Engineer: The target is a catfish (Siluroidei) protein with a cytosolic fatty-acid binding domain, and this sequence may cover only that domain: MDAFFGSWTLVTSDNFEKYMEALGLPPAMKEYGQNMKAVVIFSQDGDYIVKKTKMYEATNRTFTFTFKLGEEFDESTIDFRVCKSVLNLEGGKLIHLQKWDGKEATTISEIQDGKLIITFILGDIVSVRTYERI

The starting binder is a nanobody: QVQLQESGGGLVQPGGSLRLSCAASGFTISDAFMSWVRQAPGEGREWVSSIEPNSGKTYYADSVKGRFTIARDNVKNTLYLLMDSLKSDDTAVYYCARLIEDVKSSHPVYWGQGTQVTVSS

The two are predicted to dock like this:
Amino acid sequence: MDAFFGSWTLVTSDNFEKYMEALGLPPAMKEYGQNMKAVVIFSQDGDYIVKKTKMYEATNRTFTFTFKLGEEFDESTIDFRVCKSVLNLEGGKLIHLQKWDGKEATTISEIQDGKLIITFILGDIVSVRTYERI
Amino acid sequence: QVQLQESGGGLVQPGGSLRLSCAASGFTISDAFMSWVRQAPGEGREWVSSIEPNSGKTYYADSVKGRFTIARDNVKNTLYLLMDSLKSDDTAVYYCARLIEDVKSSHPVYWGQGTQVTVSS
Repeated sequence: MDAFFGSWTLVTSDNFEKYMEALGLPPAMKEYGQNMKAVVIFSQDGDYIVKKTKMYEATNRTFTFTFKLGEEFDESTIDFRVCKSVLNLEGGKLIHLQKWDGKEATTISEIQDGKLIITFILGDIVSVRTYERI
Repeated sequence: QVQLQESGGGLVQPGGSLRLSCAASGFTISDAFMSWVRQAPGEGREWVSSIEPNSGKTYYADSVKGRFTIARDNVKNTLYLLMDSLKSDDTAVYYCARLIEDVKSSHPVYWGQGTQVTVSS
């Protein structure tokens, strides 16, 4: 996890609108995922890992997500799913698996060349968002 | 403590009308992104309608557009869903939901307990 800790600003986003459409994200929530001024922050709070996403200058809002590696939990998403979710660190990749209604989605976070790469996978739909360290 | 209490559900015939209420406490409803979300038996949760903080701009799922109206009363701190021309497909538990920011949890949405709406001939 140490490589992930810190603040990361969004620099590119690919196919994320299609990923959000496939999830059924309400139109009013669209700006939360599309904003080119998004900041992701990883930190630690005791035994928990904390992920914050700031939607700078669009809504000026922060969404905080906490977890322990390897522990399944109930997750209520901003797109109104209620999932059984788990995050694992595998080969330097943080893998977030969500399961709901017989469906699954996978989010993979990794560090490549000093950049944070987050890949969102839902069936055949793949979205890639790239962040630089602040 | 934040609380959301839904009411106004019941049994209604096709073509009928209902008004759902969601009494909010522990926060100012006009400062929050508020939504109605429903869950039919054996199905996942389906977004129905939302109202933006402050501006009060409203949004509807295509399945309910023209039949349902979301509204809020800032004096009573209460969210409403006015449902007209009800169909059997509208049968579900209806939840009032608040999008929450800056919470140390994996729950960015706070849910009420739900109210049952049953549309049957």

Where do they meet?

Analyst: The site spans a helical patch of the target, from P27 to Y32, and strands and loops around R61 to T66 and F73 to V82. The nanobody's CDR3 runs along the strands, while CDR1 and CDR2 face the helix and framework residues cover target F80. Numbering is sequential along each chain, with no antibody scheme. All structures and binding changes here are computational predictions rather than observations.

Engineer: Trial 1 mutates the binder from S to R at position 105. What happens?

Analyst: This CDR3 serine only grazes target T64, F65 and T66. The mutant underperforms the starting design in silico, so the start remains our baseline, the best design so far. No reliable pose emerges, and crowding by the long arginine is only a guess.

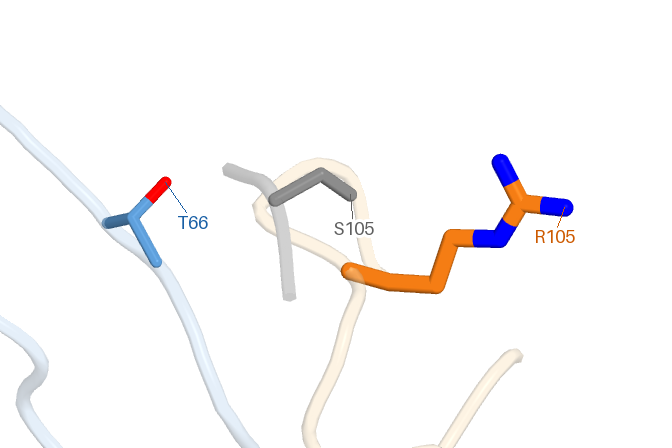
S to R at position 105 is shown near target T66, with the old side chain gray, the new one orange and the target blue. The close-ups each come from a single predicted structure, whose polar contacts are dashed; some don't hold up in repeat predictions, and the text doesn't count them.

Engineer: What about F to W at position 33?

Analyst: Binder F33, in CDR1, rests on A28 and M29 of the target helix. Tryptophan underperforms in silico, and F33 stays. The larger ring may not fit, but the complex is too uncertain to tell.

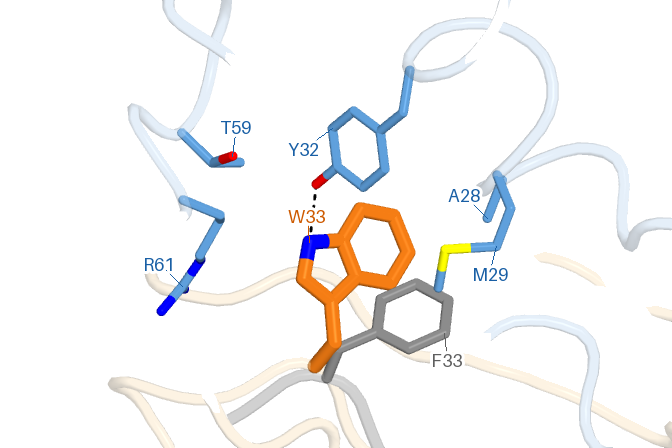
F to W at position 33 is shown with target A28, M29, Y32 and R61.

Engineer: And L to W at position 99?

Analyst: This CDR3 leucine nestles against target M29, F63 and I78. In silico, the mutation underperforms by a wide margin and is dropped. Without a trustworthy pose, I can only infer that this hydrophobic patch has room for leucine but not for an indole ring.

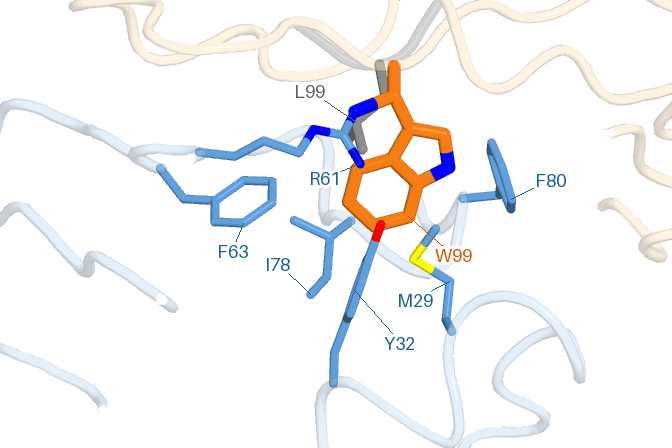
L to W at position 99 appears among target M29, F63, I78 and F80.

Engineer: Trial 4 is P to Q at position 108. How does it fare?

Analyst: The CDR3 proline lies against target S76, T77 and I78. Glutamine outperforms it in silico and enters the baseline. It still packs against T77 and I78, and adds a main-chain hydrogen bond with S76 and a hydrogen bond to the I78 backbone. Proline has no backbone NH to donate, so replacing it may improve pairing with the strand. Elsewhere, binder D31 and P53 reach target R61 and binder F33 meets target Y32, while binder S106 loses its contacts with target F65 and S76.

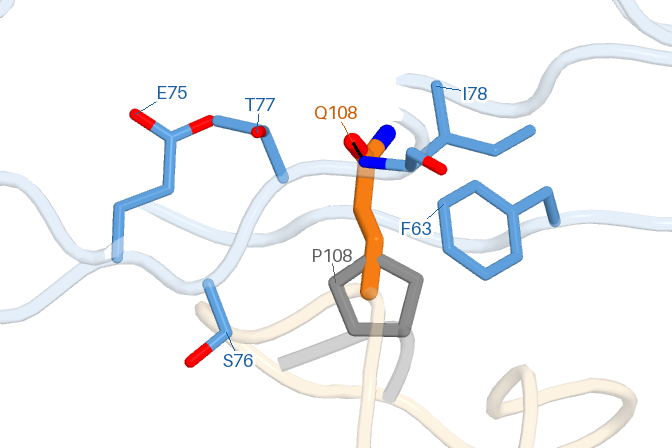
P to Q at position 108 is shown beside target S76, T77 and I78.

Engineer: What does Q to F at position 108 do?

Analyst: It replaces the glutamine that bonds to the target backbone at S76 and I78. The result underperforms heavily in silico, so Q108 is kept. Phenylalanine retains the S76 bond and adds packing against target F63, T64 and F65, but the I78 bond goes, as do the contacts of binder D31 and P53 with target R61. The ring may gain its local packing by displacing other parts of the binder.

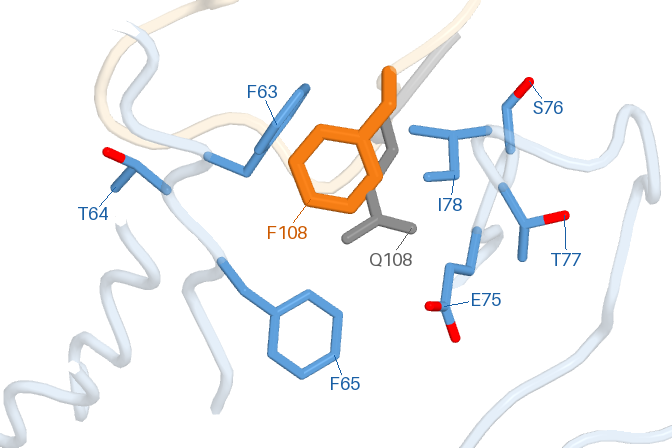
Q to F at position 108 is drawn with target F63, F65, S76 and I78.

Engineer: How about V to N at position 109?

Analyst: In the baseline, this CDR3 valine touches target F80 and pairs its backbone with target S76. Asparagine greatly underperforms in silico and is discarded. It still meets F80 and hydrogen bonds with S76 and the T77 backbone, but binder D102 loses its backbone pairing with target T62. A polar amide is probably a poor substitute for valine beside an aromatic ring.

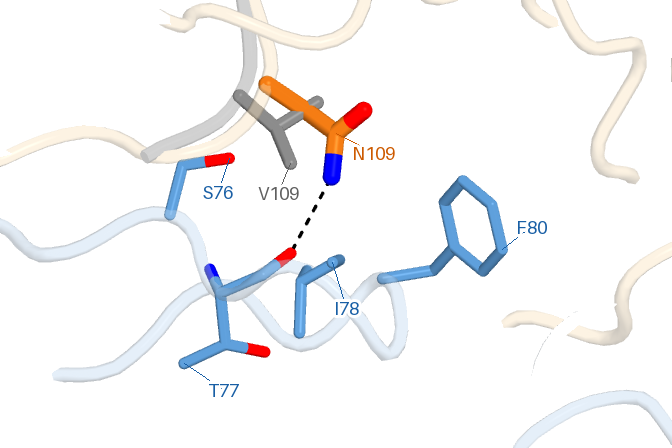
V to N at position 109 appears beside target S76, T77 and F80.

Engineer: Trial 7 changes S to R at position 50. What follows?

Analyst: This small CDR2 residue sits against target M29. With arginine, the design underperforms severely in silico, and the serine stays. The binder cannot be placed with confidence, though a long, charged side chain plausibly clashes with this nonpolar surface.

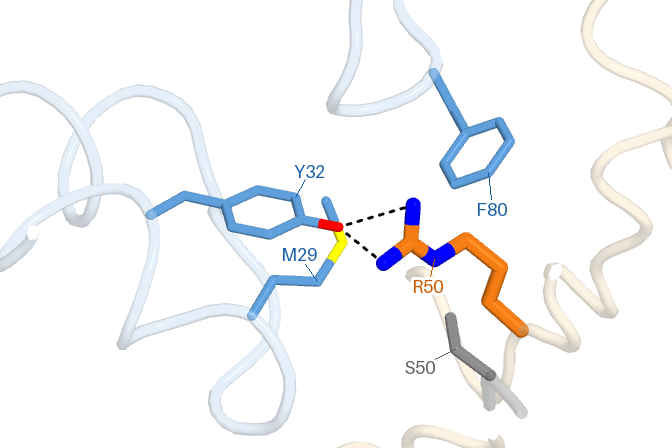
S to R at position 50 is shown with target M29, Y32 and F80.

Engineer: And S to Y at position 105?

Analyst: The serine now makes backbone-to-backbone hydrogen bonds with target T64 and T66. Tyrosine underperforms the baseline in silico and is not adopted. It only skims that strand, and the pairing is lost, although binder S106 gains a bond to the T66 backbone. Together with the arginine result, this suggests that a small residue lets the main chains approach each other.

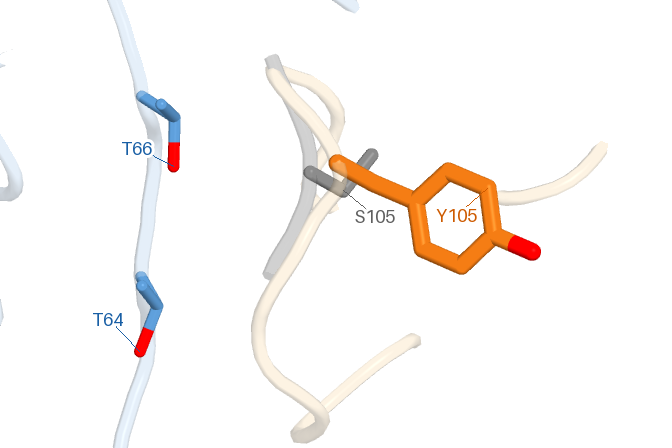
S to Y at position 105 is drawn next to target T64 and T66.

Engineer: What comes of H to Y at position 107?

Analyst: This CDR3 histidine lies along target D74, E75 and S76, hydrogen bonding to the D74 and S76 backbones and the S76 side chain. In silico the mutant underperforms, leaving the baseline unchanged. Tyrosine makes only glancing contact with target T64, D74 and S76, perhaps because its hydroxyl sits too far out to replace those bonds.

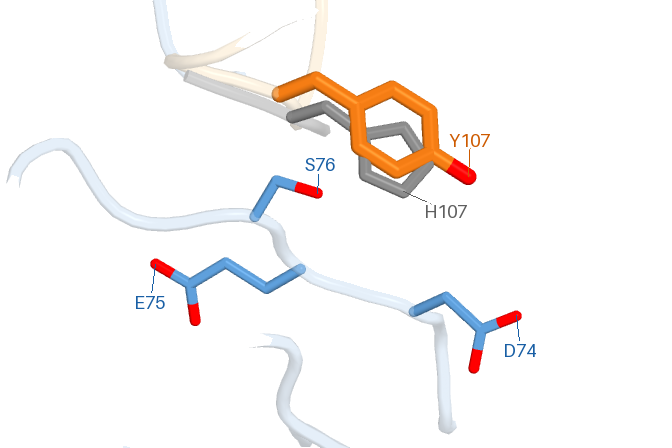
H to Y at position 107 is shown against target D74, E75 and S76.

Engineer: Trial 10 is Y to K at position 59. How does that compare?

Analyst: The CDR2 tyrosine covers target A28 and M29. Lysine underperforms by a large margin in silico, so Y59 remains. It forms a salt bridge with target E31, but the ring's packing disappears, and binder F33 also loses M29. The charge pair apparently cannot make up for uncovering the helix's hydrophobic face.

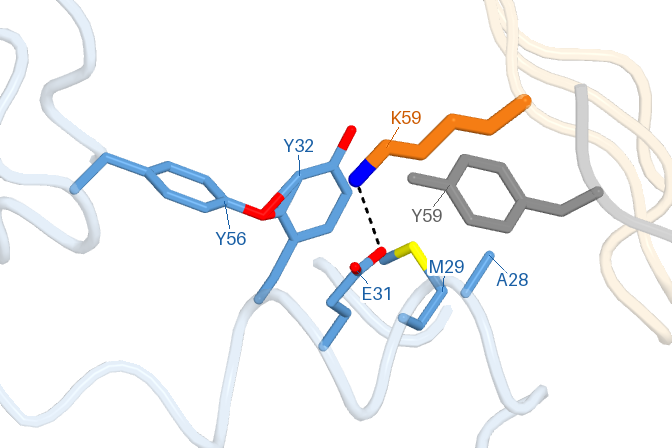
Y to K at position 59 appears with target A28, M29 and E31.

Engineer: What about V to I at position 103?

Analyst: This CDR3 valine just brushes target T64. The mutant is about level with the baseline in silico and is not carried forward. Isoleucine makes the same faint contact, so its extra carbon probably has little to pack against. Binder Y59 gains a hydrogen bond to target E31, while binder V109 loses its pairing with target S76.

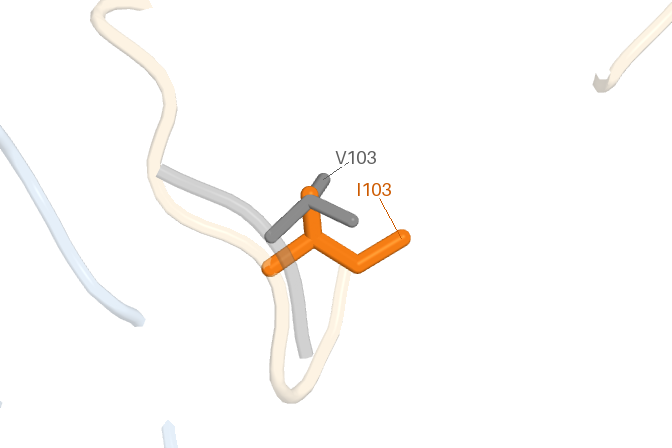
V to I at position 103 is shown with no target residue near enough to draw.

Engineer: And H to V at position 107?

Analyst: That again replaces the histidine bonded to target D74 and S76. Valine underperforms in silico and is set aside. It keeps only a marginal contact with S76, and the likely problem is that its side chain cannot hydrogen bond to this polar stretch.

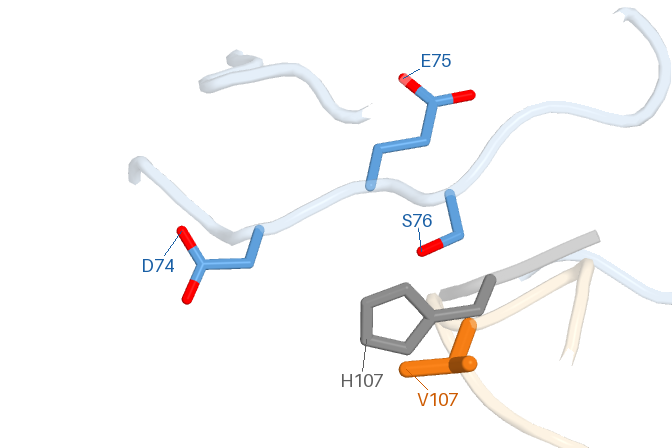
H to V at position 107 is drawn beside target D74, E75 and S76.

Engineer: Trial 13 is H to N at position 107. What is the result?

Analyst: The comparison is still with histidine, lying along target D74 to S76. Asparagine outperforms it in silico, giving a new baseline with N107 and Q108. It packs against S76 and bonds to both its backbone and side chain, though the D74 and E75 contacts go. Binder Y59 also bonds to target E31, and binder V109 loses its S76 pairing. Given tyrosine and valine, the position seems to suit a residue that is both compact and polar.

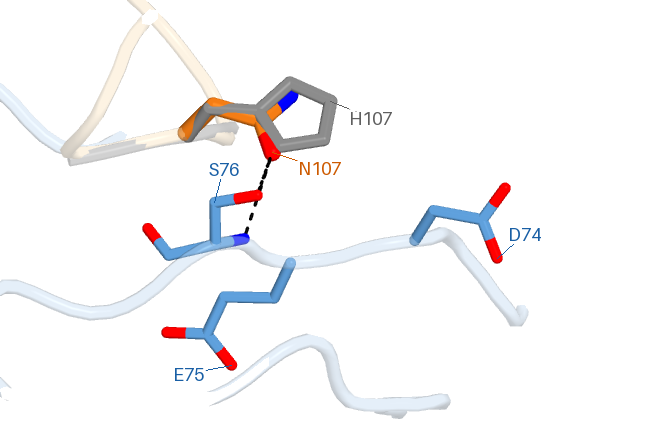
H to N at position 107 appears alongside target D74, E75 and S76.

Engineer: How does I to L at position 100 do?

Analyst: This CDR3 isoleucine hardly reaches target F63. The leucine version outperforms in silico and becomes the baseline. Its contact with F63 is just as faint, so direct contacts do not explain the gain. Binder W47 picks up target A28 and binder E101 packs against target Y32, while binder Y59 loses its E31 hydrogen bond. A subtle adjustment of the loop is possible.

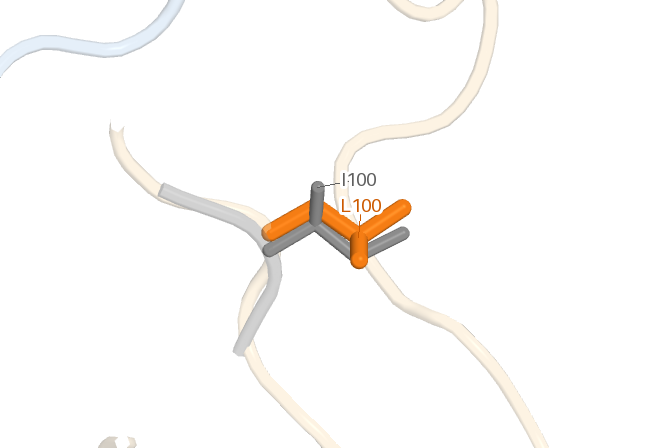
I to L at position 100 is shown with no target residue close enough to include.

Engineer: What happens with F to Y at position 33?

Analyst: The phenylalanine now contacts target A28, M29 and Y32. Tyrosine underperforms in silico, so F33 is retained. The new ring keeps only M29, and binder L99 loses its own contact with that methionine. Since tryptophan also loses ground, the spot seems to disfavor added bulk or polarity.

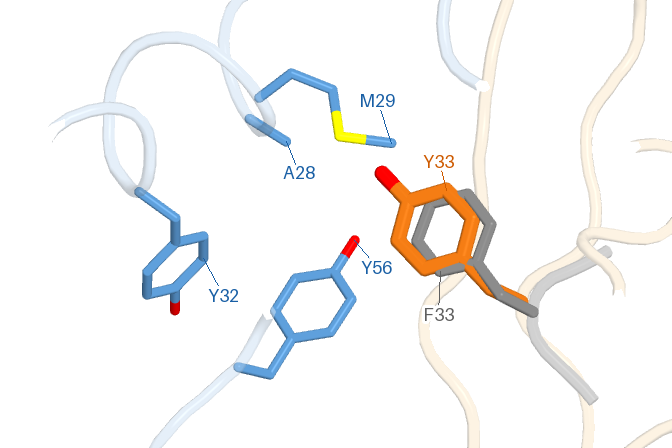
F to Y at position 33 is drawn with target A28, M29 and Y32.

Engineer: And E to D at position 101?

Analyst: This CDR3 glutamate forms a salt bridge with target R61, hydrogen bonds to target Y32, and packs against both and F63. In silico, aspartate underperforms, and the baseline stands. The salt bridge and hydrogen bond survive, but the Y32 packing goes, and binder D102 loses a hydrogen bond to target T62. With the charge unchanged, glutamate's extra reach is probably what matters.

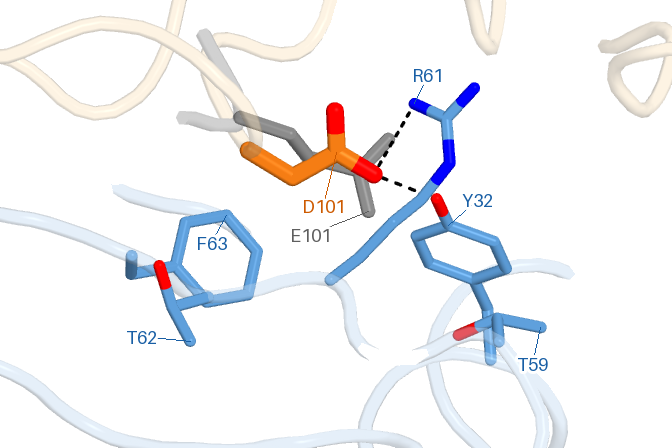
E to D at position 101 appears among target Y32, R61, T62 and F63.

Engineer: Which design is best overall?

Analyst: It combines P to Q at position 108, H to N at position 107 and I to L at position 100. It far outperforms the start in silico, and its interface is predicted with confidence. Its sequence is: QVQLQESGGGLVQPGGSLRLSCAASGFTISDAFMSWVRQAPGEGREWVSSIEPNSGKTYYADSVKGRFTIARDNVKNTLYLLMDSLKSDDTAVYYCARLLEDVKSSNQVYWGQGTQVTVSS

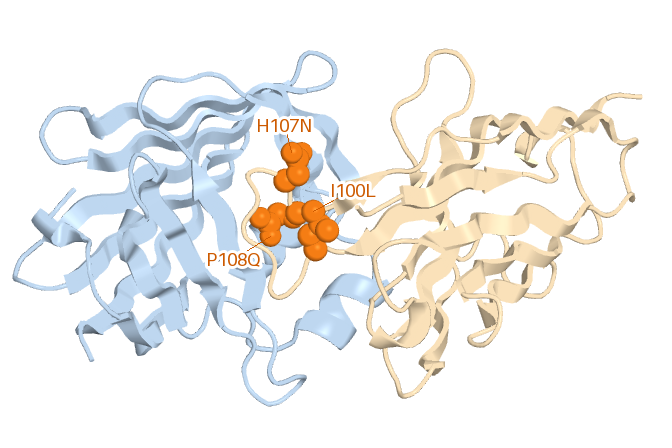
The whole final complex shows the target in pale blue and the binder in pale orange, with side chains that differ from the start as orange spheres.

Engineer: So what does this target want from a binder?

Analyst: The predictions favor a CDR3 whose backbone pairs with the target's strands, through binder D102 at T62, S105 at T64 and T66, and Q108 at S76. That goes with a small residue at 105, a compact polar one at 107, and glutamine over proline or phenylalanine at 108. Glutamate at 101 supplies charge and reach toward target R61 and Y32, and leucine is preferred at 100 for unclear reasons.

They also favor closely fitted hydrophobic contacts: binder F33 and Y59 on the helix, L99 against target M29, F63 and I78, and V109 with framework V37, W47 and W111 around target F80. The changes to avoid are extra bulk at binder positions 33, 50, 99 and 105, and trading the packing at 59 or 109 for a salt bridge or hydrogen bond.